Editing a minibinder against a Clostridium phosphohydrolase

The target is a phosphohydrolase from Clostridium, possibly a single domain of it.

Target sequence: MKVESFSKKDEFKIEDYLPSVKRPIEDILKEIEDISKEEFKSEEIITLDKYFFGNNEFLHKFKRGIGGARQHHNYIGGLAEHTLNVMYIAKILAYRYNCRNKEIAILAAKLHDIGKIKEYFVEGPFSYTLRGEMEGHIVMGITMLEEAFRENPELYSEEFKERMKGCVVQHHGKLEYGSPKAPNTEEAYIVHYADYVDATMNKISQIKEGLEPNTWSDYDRRIGGKLYI

Starting minibinder: MSDEEQDEQFLKMMEAIAEVIEELMREYLKELSGGKNIEPNEEFVKRFMKNLRKEMEDDFEDWKEWRKEQEEEEEQ

A model of the two together, with the target as the first chain:
Amino acid sequence: MKVESFSKKDEFKIEDYLPSVKRPIEDILKEIEDISKEEFKSEEIITLDKYFFGNNEFLHKFKRGIGGARQHHNYIGGLAEHTLNVMYIAKILAYRYNCRNKEIAILAAKLHDIGKIKEYFVEGPFSYTLRGEMEGHIVMGITMLEEAFRENPELYSEEFKERMKGCVVQHHGKLEYGSPKAPNTEEAYIVHYADYVDATMNKISQIKEGLEPNTWSDYDRRIGGKLYI
Amino acid sequence: MSDEEQDEQFLKMMEAIAEVIEELMREYLKELSGGKNIEPNEEFVKRFMKNLRKEMEDDFEDWKEWRKEQEEEEEQ
């Protein structure tokens, strides 16, 4: 009969057993920062960005964020990876069409899912926090934006604030997907479609993970068909 | 700007978005297929873009309704 040692968890970290993004998180953050440095010029944009991404506590939680519990980006760092991809796509769209509010489109892409750092529990098997169950990330994201705006009440014009909040509110596209309002600005459509594309790309990436090159997937409900890898 | 001119501008934006998305999806699937364009990937892209363009048509109609409401508010 063997007696197990009670309790040595000093080398156990649950994070070592949770799914995580495959790329180094610091490379993802550098790419996010590079886009931000290239694109953000106006004082309102730079100040709002710095309120979040210049805050070490926020950044720590953001780096550990997931994009969702089950379907896509459902791993540690998935929020950051999703954010980068949506920013990149939003930038391409904004320049291709010559969106009037390019900085807003790109910053809104960067901030559209920040409420997810409060929505999910990530210190064990992924689940919702109480606030996540009650409010959802869109509502929590708007609350976070309003807190940021109140820190510099004379800086942010009403036009800027409403356009930024509009992009966050509207980024799921339809009420049945959780957006209280459909997109109604150039930048809101850009963020919505960038988000839609990245969700599809992530599903495809996950489907290919278990397959050899030059083979067919099984039918996958997430894409409504089969995919040749 | 007339309603017709605004409609044309909105539709031009939607077409630019659709073109970029189609290019991104096609290139991504080509990369997954060893750098080759293959018929199953083209079928997936066509299906994806058909659904996307249907959503864009709905968005155009919603945008026209929103614009109409804003114009009425400004006239008051």
């Amino acid at each position: 009969m063997k007696v197990e040692s009670f309790s040595k968890k000093d080398e156990f970290k649950i994070e070592d057993y949770l799914p995580s993004v495959k790329r180094p998180i610091e490379d993802i953050l550098k790419e996010i920062e590079d886009i931000s440095k290239e694109e953000f010029k106006s004082e309102e944009i730079i100040t709002l960005d710095k309120y979040f991404f210049g805050n070490n506590e926020f950044l720590h939680k953001f780096k550990r964020g997931i994009g969702g519990a089950r379907q896509h980006h459902n791993y540690i760092g998935g929020l950051a990876e999703h954010t980068l991809n949506v920013m990149y796509i939003a930038k391409i769209l904004a320049y291709r069409y010559n969106c009037r509010n390019k900085e807003i489109a790109i910053l809104a892409a960067k901030l559209h899912d920040i409420g997810k750092i409060k929505e999910y529990f990530v210190e064990g098997p992924f689940s919702y926090t109480l606030r996540g169950e009650m409010e959802g990330h869109i509502v929590m994201g708007i609350t976070m934006l309003e807190e940021a705006f109140r820190e510099n009440p004379e800086l942010y014009s009403e036009e800027f604030k409403e356009r930024m909040k509009g992009c966050v509110v509207q980024h799921h596209g339809k009420l049945e997907y959780g957006s209280p309002k459909a997109p109604n600005t150039e930048e809101a459509y850009i963020v919505h479609y960038a988000d839609y594309v990245d969700a599809t790309m992530n599903k495809i990436s996950q489907i290919k993970e278990g397959l050899e090159p030059n083979t067919w997937s099984d039918y996958d409900r997430r894409i409504g068909g089969k995919l040749y890898i | 700007m007339s309603d017709e001119e605004q409609d044309e501008q909105f539709l031009k934006m939607m077409e630019a978005i659709a073109e970029v998305i189609e290019e991104l999806m096609r290139e991504y699937l080509k990369e997954l297929s060893g750098g080759k364009n293959i018929e199953p990937n083209e079928e997936f892209v066509k299906r994806f873009m058909k659904n996307l363009r249907k959503e864009m048509e709905d968005d155009f109609e919603d945008w026209k309704e929103w614009r109409k409401e804003q114009e009425e508010e400004e006239e008051q």

Every structure here, and every gain, loss or lack of change, is computed rather than measured.

The first mutant carries P40Q and, judged against the starting design, has diminished predicted binding. Pro40, in the binder's second helix, rests against the target's Trp216 and Tyr228. With glutamine there, the binder cannot be placed reliably, so its new contacts are unknown. Proline's rigid ring may help hold this stretch against the aromatic side chains. The starting sequence remains the working design.

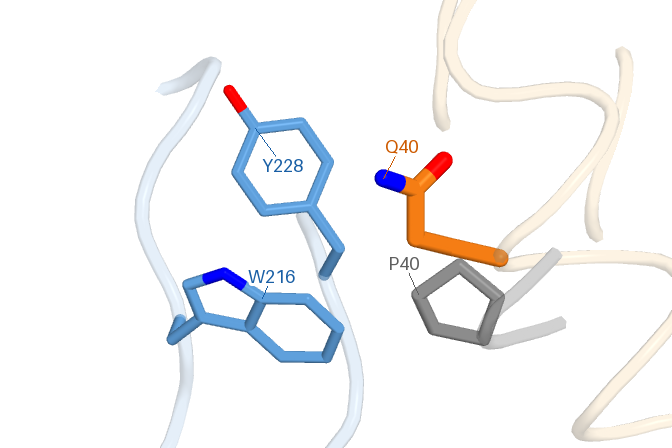
P40Q beside target Trp216 and Tyr228, with the old side chain in gray, the new one in orange and target residues in blue. Throughout, dashed lines are the polar contacts of just the one model drawn; the text counts only contacts that most of the models share.

The next mutant pairs L32K with L52Y and, according to the prediction, binds far worse than the working design. Binder Leu32, in the first helix, lies against target Lys208, while binder Leu52, in the second, nestles against target Tyr193 and Tyr196. The mutant has no trustworthy bound structure. A lysine facing a lysine could be repelled, and tyrosine could be too bulky for the leucine's space, but the effects cannot be separated. Neither edit is kept.

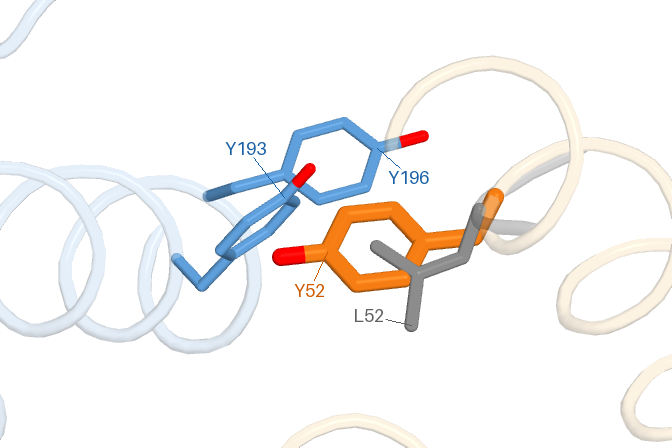
L52Y near target Tyr193 and Tyr196, with the mutant overlaid on the working design's pose.

For the binder in complex with the target, I21D with S33Y is predicted to reduce affinity sharply. Both sit in the first helix, where Ile21 meets target Val197 and Ser33 only grazes target Tyr228 and Ile229. The mutant's placement is uncertain. Burying a charged aspartate against valine would probably be costly, though the large tyrosine may also interfere. Both are dropped.

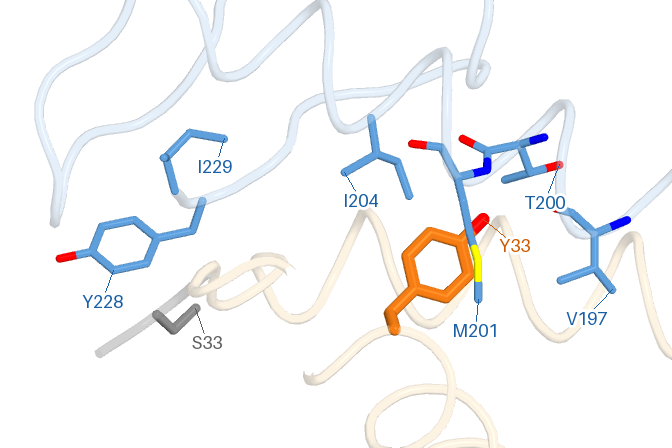
S33Y overlaid on the working design's pose, with target Val197, Thr200, Met201, Ile204, Tyr228 and Ile229.

With F10D and K12Q, early in the first helix, predicted binding moves downward from the working design. Binder Phe10 leans on target Tyr189, whereas binder Lys12 makes only glancing contact with target Tyr97. No dependable new contacts emerge. Trading an aromatic ring for a small charged group seems the likelier cause, although neither edit is tested alone. The working design stays as it is.

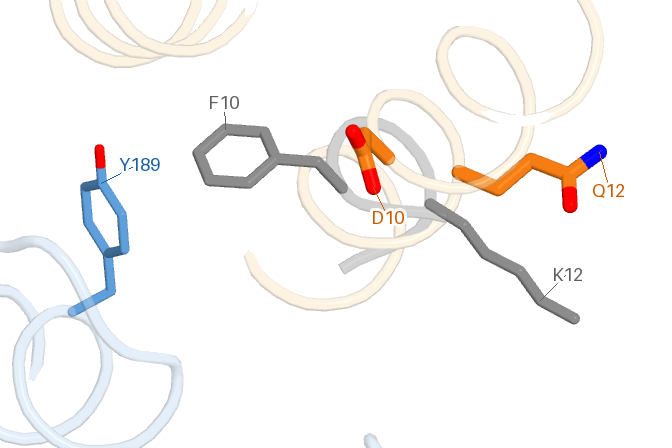
F10D and K12Q, shown with target Tyr189.

Judged against the working design, F48K with D59V confers greatly diminished predicted binding. In the binder's second helix, Phe48 covers target Tyr196 and Thr200, and Asp59 touches target Tyr189 while hydrogen bonding to target Tyr193. The mutant complex cannot be modelled with confidence. Lysine is a poor substitute for a flat, nonpolar ring, and valine's side chain cannot hydrogen bond, so either could contribute. Both are discarded.

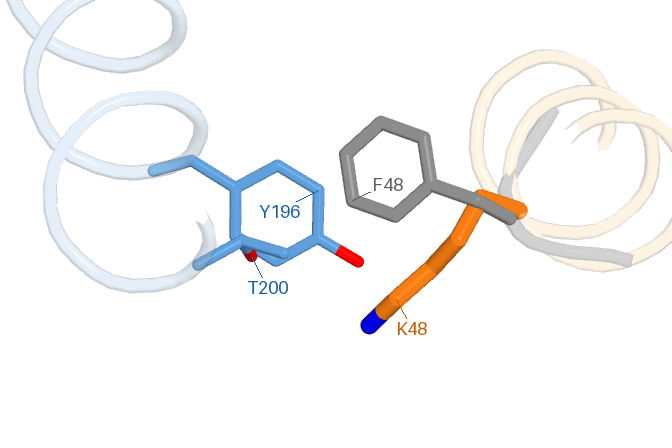
F48K beside target Tyr196 and Thr200, superimposed on the working design's pose.

According to the prediction, the I17F mutant binds far better than the working design. Ile17, in the binder's first helix, contacts target Leu93 and Tyr193. Phenylalanine keeps those partners and also reaches target Tyr97 and Ile190, which suggests that its ring fills a hydrophobic, partly aromatic pocket that isoleucine leaves underfilled. Elsewhere, binder Asn41 replaces binder Ile38 against target Tyr228 and hydrogen bonds to that residue's backbone. I17F joins the working design.

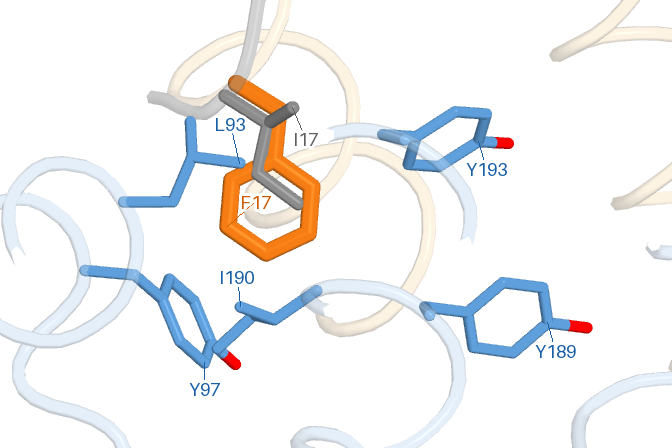
I17F among target Leu93, Tyr97, Tyr189, Ile190 and Tyr193.

In the modelled complex, E27D is a roughly affinity-neutral change. Neither glutamate nor aspartate at this first-helix position keeps a lasting contact with the target, so shortening the side chain while preserving its charge plausibly matters little. Other contacts shift without a clear net effect, including loss of a salt bridge between binder Glu23 and target Arg96. The edit is not kept.

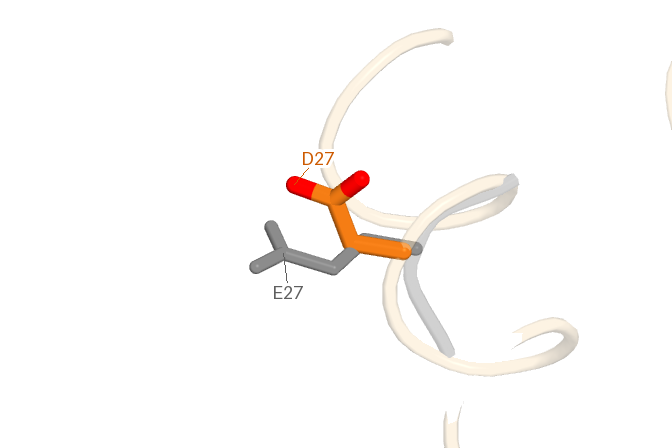
E27D, with no target residue near enough to be drawn.

For V20A, the direction of predicted binding is upward. Val20, in the binder's first helix, touches target Leu93 and Arg96, and alanine retains only the arginine contact. However, binder Ala16 now meets target Tyr97, and binder Ile21 reaches target Leu93. The smaller side chain may let the helix settle more snugly, and alanine also favors helix formation more than valine does. The working design now carries I17F and V20A.

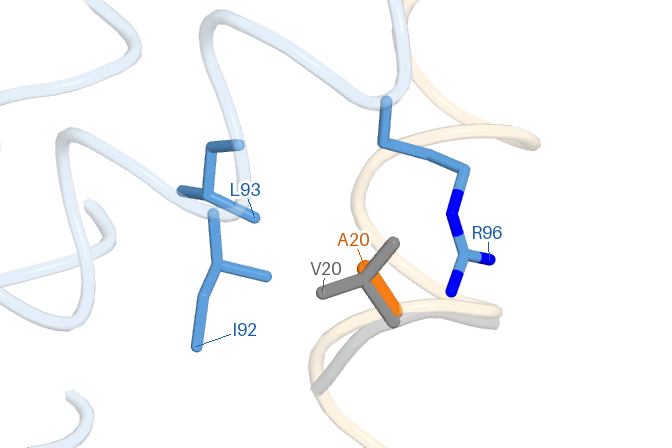
V20A beside target Ile92, Leu93 and Arg96.

Judged against this working design, I38L confers essentially no change in predicted binding. At the start of the binder's second helix, either side chain lies against target Tyr228. The two are alike in size and hydrophobicity and appear to do the same job. Ile38 stays.

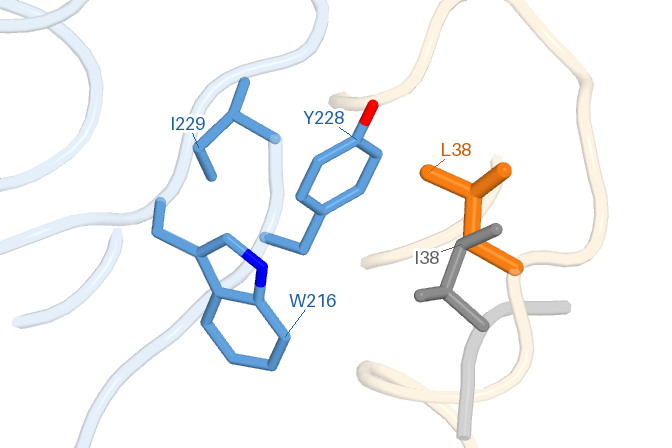
I38L with target Trp216, Tyr228 and Ile229.

The M14E mutant is predicted to bind about as well as the working design. Met14, in the binder's first helix, lies across target Tyr189 and Tyr193. Glutamate exchanges that packing for a hydrogen bond to Tyr193, and binder Trp66 gains contact with target Asn184. The gains may simply offset the loss. The edit is not carried forward.

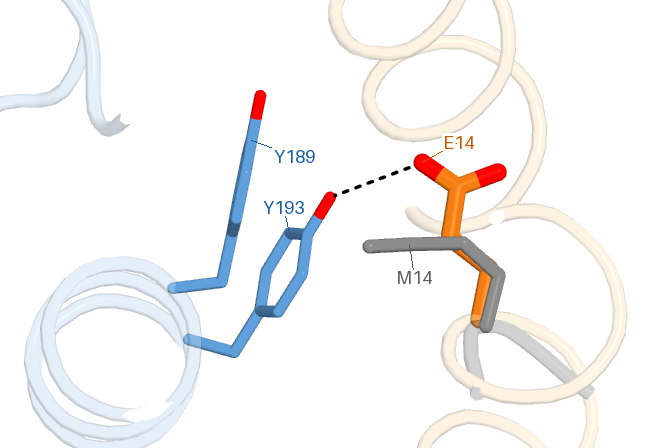
M14E beside target Tyr189 and Tyr193.

For the modelled complex, A20Q with F44V is a strongly affinity-reducing change. Binder Ala20 sits against target Arg96, and Phe44, in the binder's second helix, fills a patch formed by target Ile204, Ile223 and Leu227. No reliable arrangement is found for the mutant. Glutamine may crowd a spot where a smaller residue has helped, and valine may be too short to span the hydrophobic patch. Neither is retained.

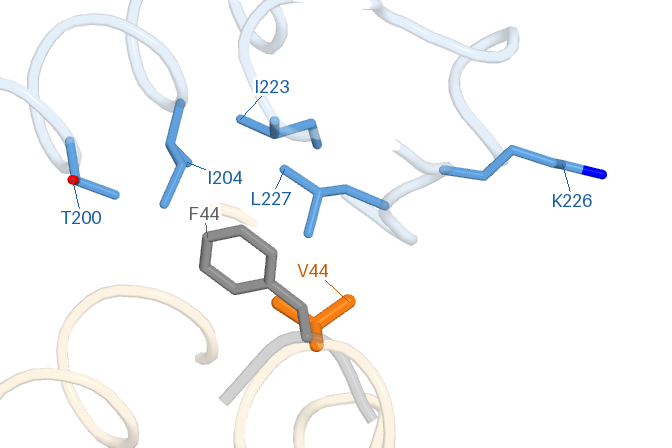
F44V laid onto the working design's pose, with target Thr200, Ile204, Ile223, Lys226 and Leu227.

With Y28T, predicted binding stays about level. Tyr28, in the binder's first helix, contacts target Met201 and Ile204 and hydrogen bonds to the Met201 backbone. Threonine keeps only the packing against Met201. Meanwhile, binder Leu24 and Leu32 pick up target Met201 and Ile204, respectively, and binder Gln9 hydrogen bonds to target Tyr97. These contacts may compensate for the missing ring. The working design keeps Tyr28.

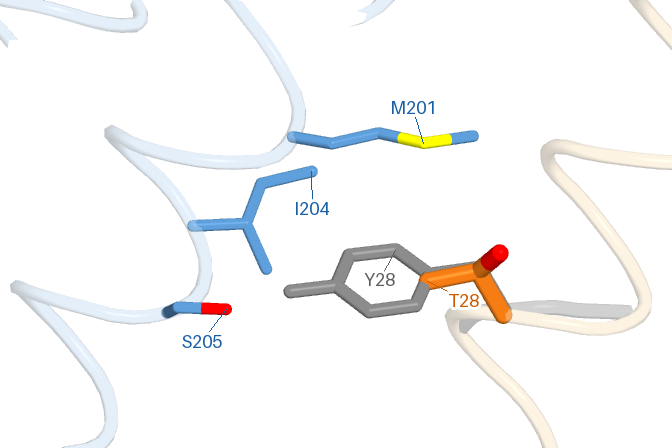
Y28T near target Met201, Ile204 and Ser205.

Judged against the working design, N51D with L52R confers much weaker predicted binding. In the binder's second helix, Asn51 only brushes target Tyr196, while Leu52 fits against target Tyr193 and Tyr196. The mutant's contacts cannot be assigned with confidence. As in the mutant containing L52Y, a larger, more polar replacement accompanies a large loss, hinting that this site prefers a compact hydrophobic residue, though each case includes a second edit. Both edits are set aside.

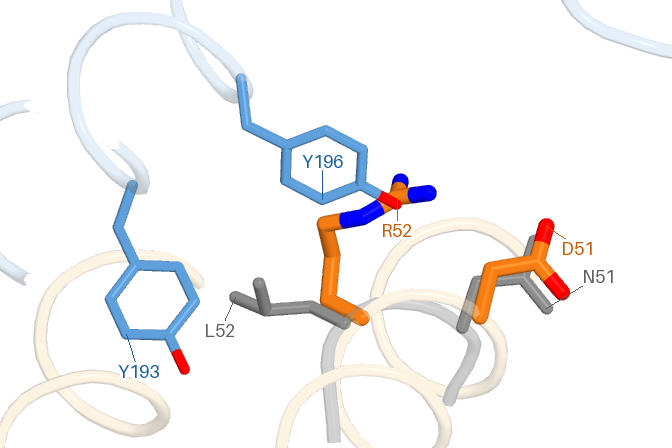
L52R and N51D near target Tyr193 and Tyr196, overlaid on the working design's pose.

According to the prediction, the mutant combining F17H and E19P binds far worse than the working design. Binder Phe17 occupies the pocket lined by target Leu93, Tyr97, Ile190 and Tyr193, while binder Glu19 scarcely reaches target Arg96. How the mutant would sit is unresolved. Histidine may be too polar for the pocket, and proline, which lacks a backbone amide hydrogen, could disrupt the first helix. Neither is adopted.

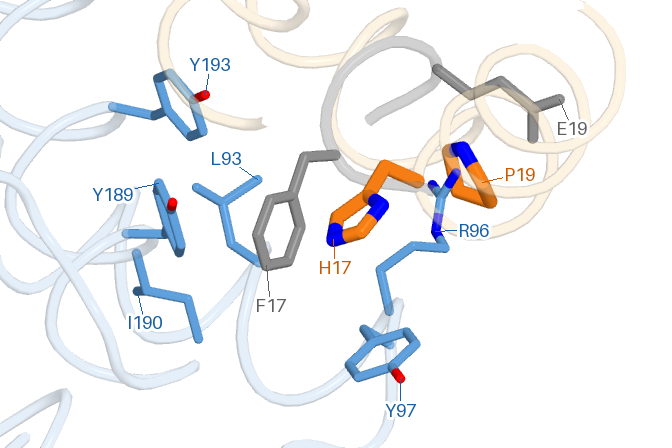
F17H and E19P superimposed on the working design's pose, with target Leu93, Arg96, Tyr97, Tyr189, Ile190 and Tyr193.

For the binder in complex with the target, P40Q with E55K is predicted to enhance affinity. In the working design's second helix, Pro40 touches only target Trp216, whereas glutamine also reaches target Tyr228. Binder Glu55 hydrogen bonds to target His192; lysine keeps such a bond and also lies against target His192, Tyr193 and Tyr196, whose rings plausibly suit its long, positively charged side chain. Elsewhere, binder Leu32 gains a backbone hydrogen bond to target Lys208, while binder Asn41 loses its bond to target Tyr228.

P40Q alone lowers predicted binding in the starting design, so it is tempting to credit E55K. But the surrounding sequence has since changed and E55K is not tested alone, so the gain belongs to the pair. Both enter the working design.

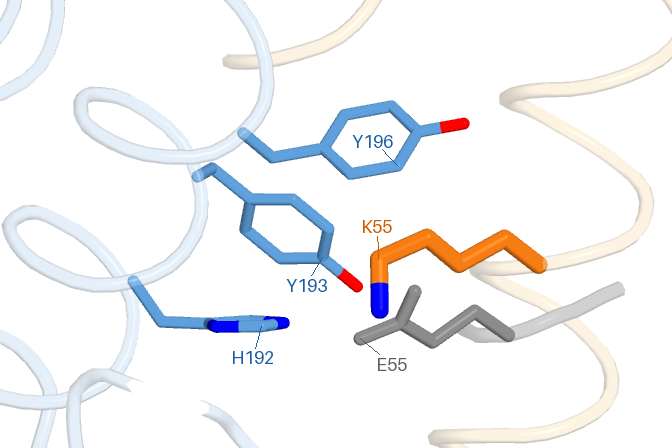
E55K beside target His192, Tyr193 and Tyr196.

For Y28K with R67Q, predicted binding goes downward. Lysine at binder position 28 still touches target Met201 and forms a hydrogen bond to target Ser205, but gives up the tyrosine's contact with target Ile204 and its bond to the Met201 backbone. Binder position 67, late in the second helix, has no stable target contact before or after. Threonine loses the same tyrosine contacts at little predicted cost, so those losses alone do not explain the result; lysine's charge or an indirect effect of R67Q may matter. Neither is kept.

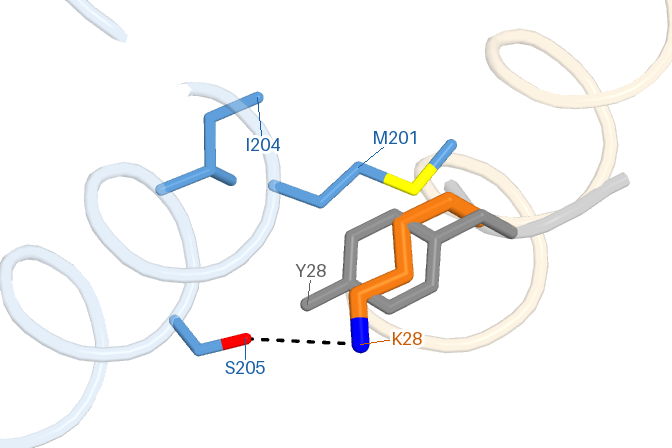
Y28K with target Met201, Ile204 and Ser205.

The best design overall carries I17F, V20A, P40Q and E55K. Its interface is modelled with confidence, and it is predicted to bind far better than the starting design.

Final sequence: MSDEEQDEQFLKMMEAFAEAIEELMREYLKELSGGKNIEQNEEFVKRFMKNLRKKMEDDFEDWKEWRKEQEEEEEQ

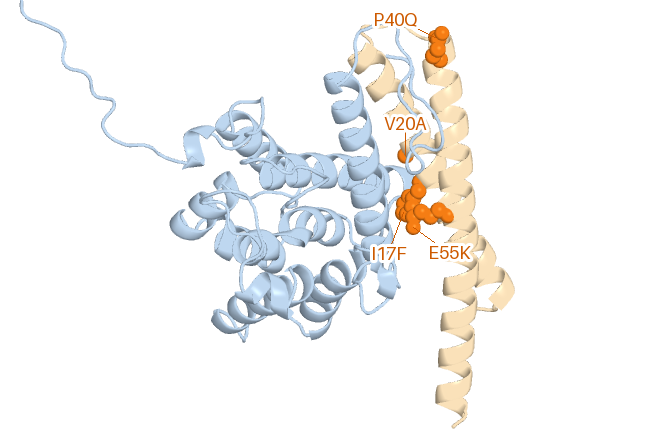
The final complex, with the target in pale blue, the binder in pale orange and side chains that differ from the start as orange spheres.

The predictions favor a binder whose two helices cover the target's tyrosine-rich, hydrophobic surface with side chains of well-matched size. The clearest preferences, each isolated by a single edit, are phenylalanine at binder position 17, reaching target Leu93, Tyr97, Ile190 and Tyr193, and a small alanine at position 20, opposite target Arg96. Binder Gln40 and Lys55 are favored together, the first beside target Trp216 and Tyr228, the second along target His192, Tyr193 and Tyr196.

Less directly, the paired edits support keeping aromatic residues at binder positions 10, 44 and 48 and aliphatic ones at 21 and 52. There is more latitude for glutamate at 14, aspartate at 27, threonine at 28 or leucine at 38, none of which appreciably changes predicted binding. The predictions argue against putting charged or polar groups into the main hydrophobic contacts, shrinking the phenylalanines, enlarging binder Ala20 or Leu52, and placing proline in the middle of the first helix.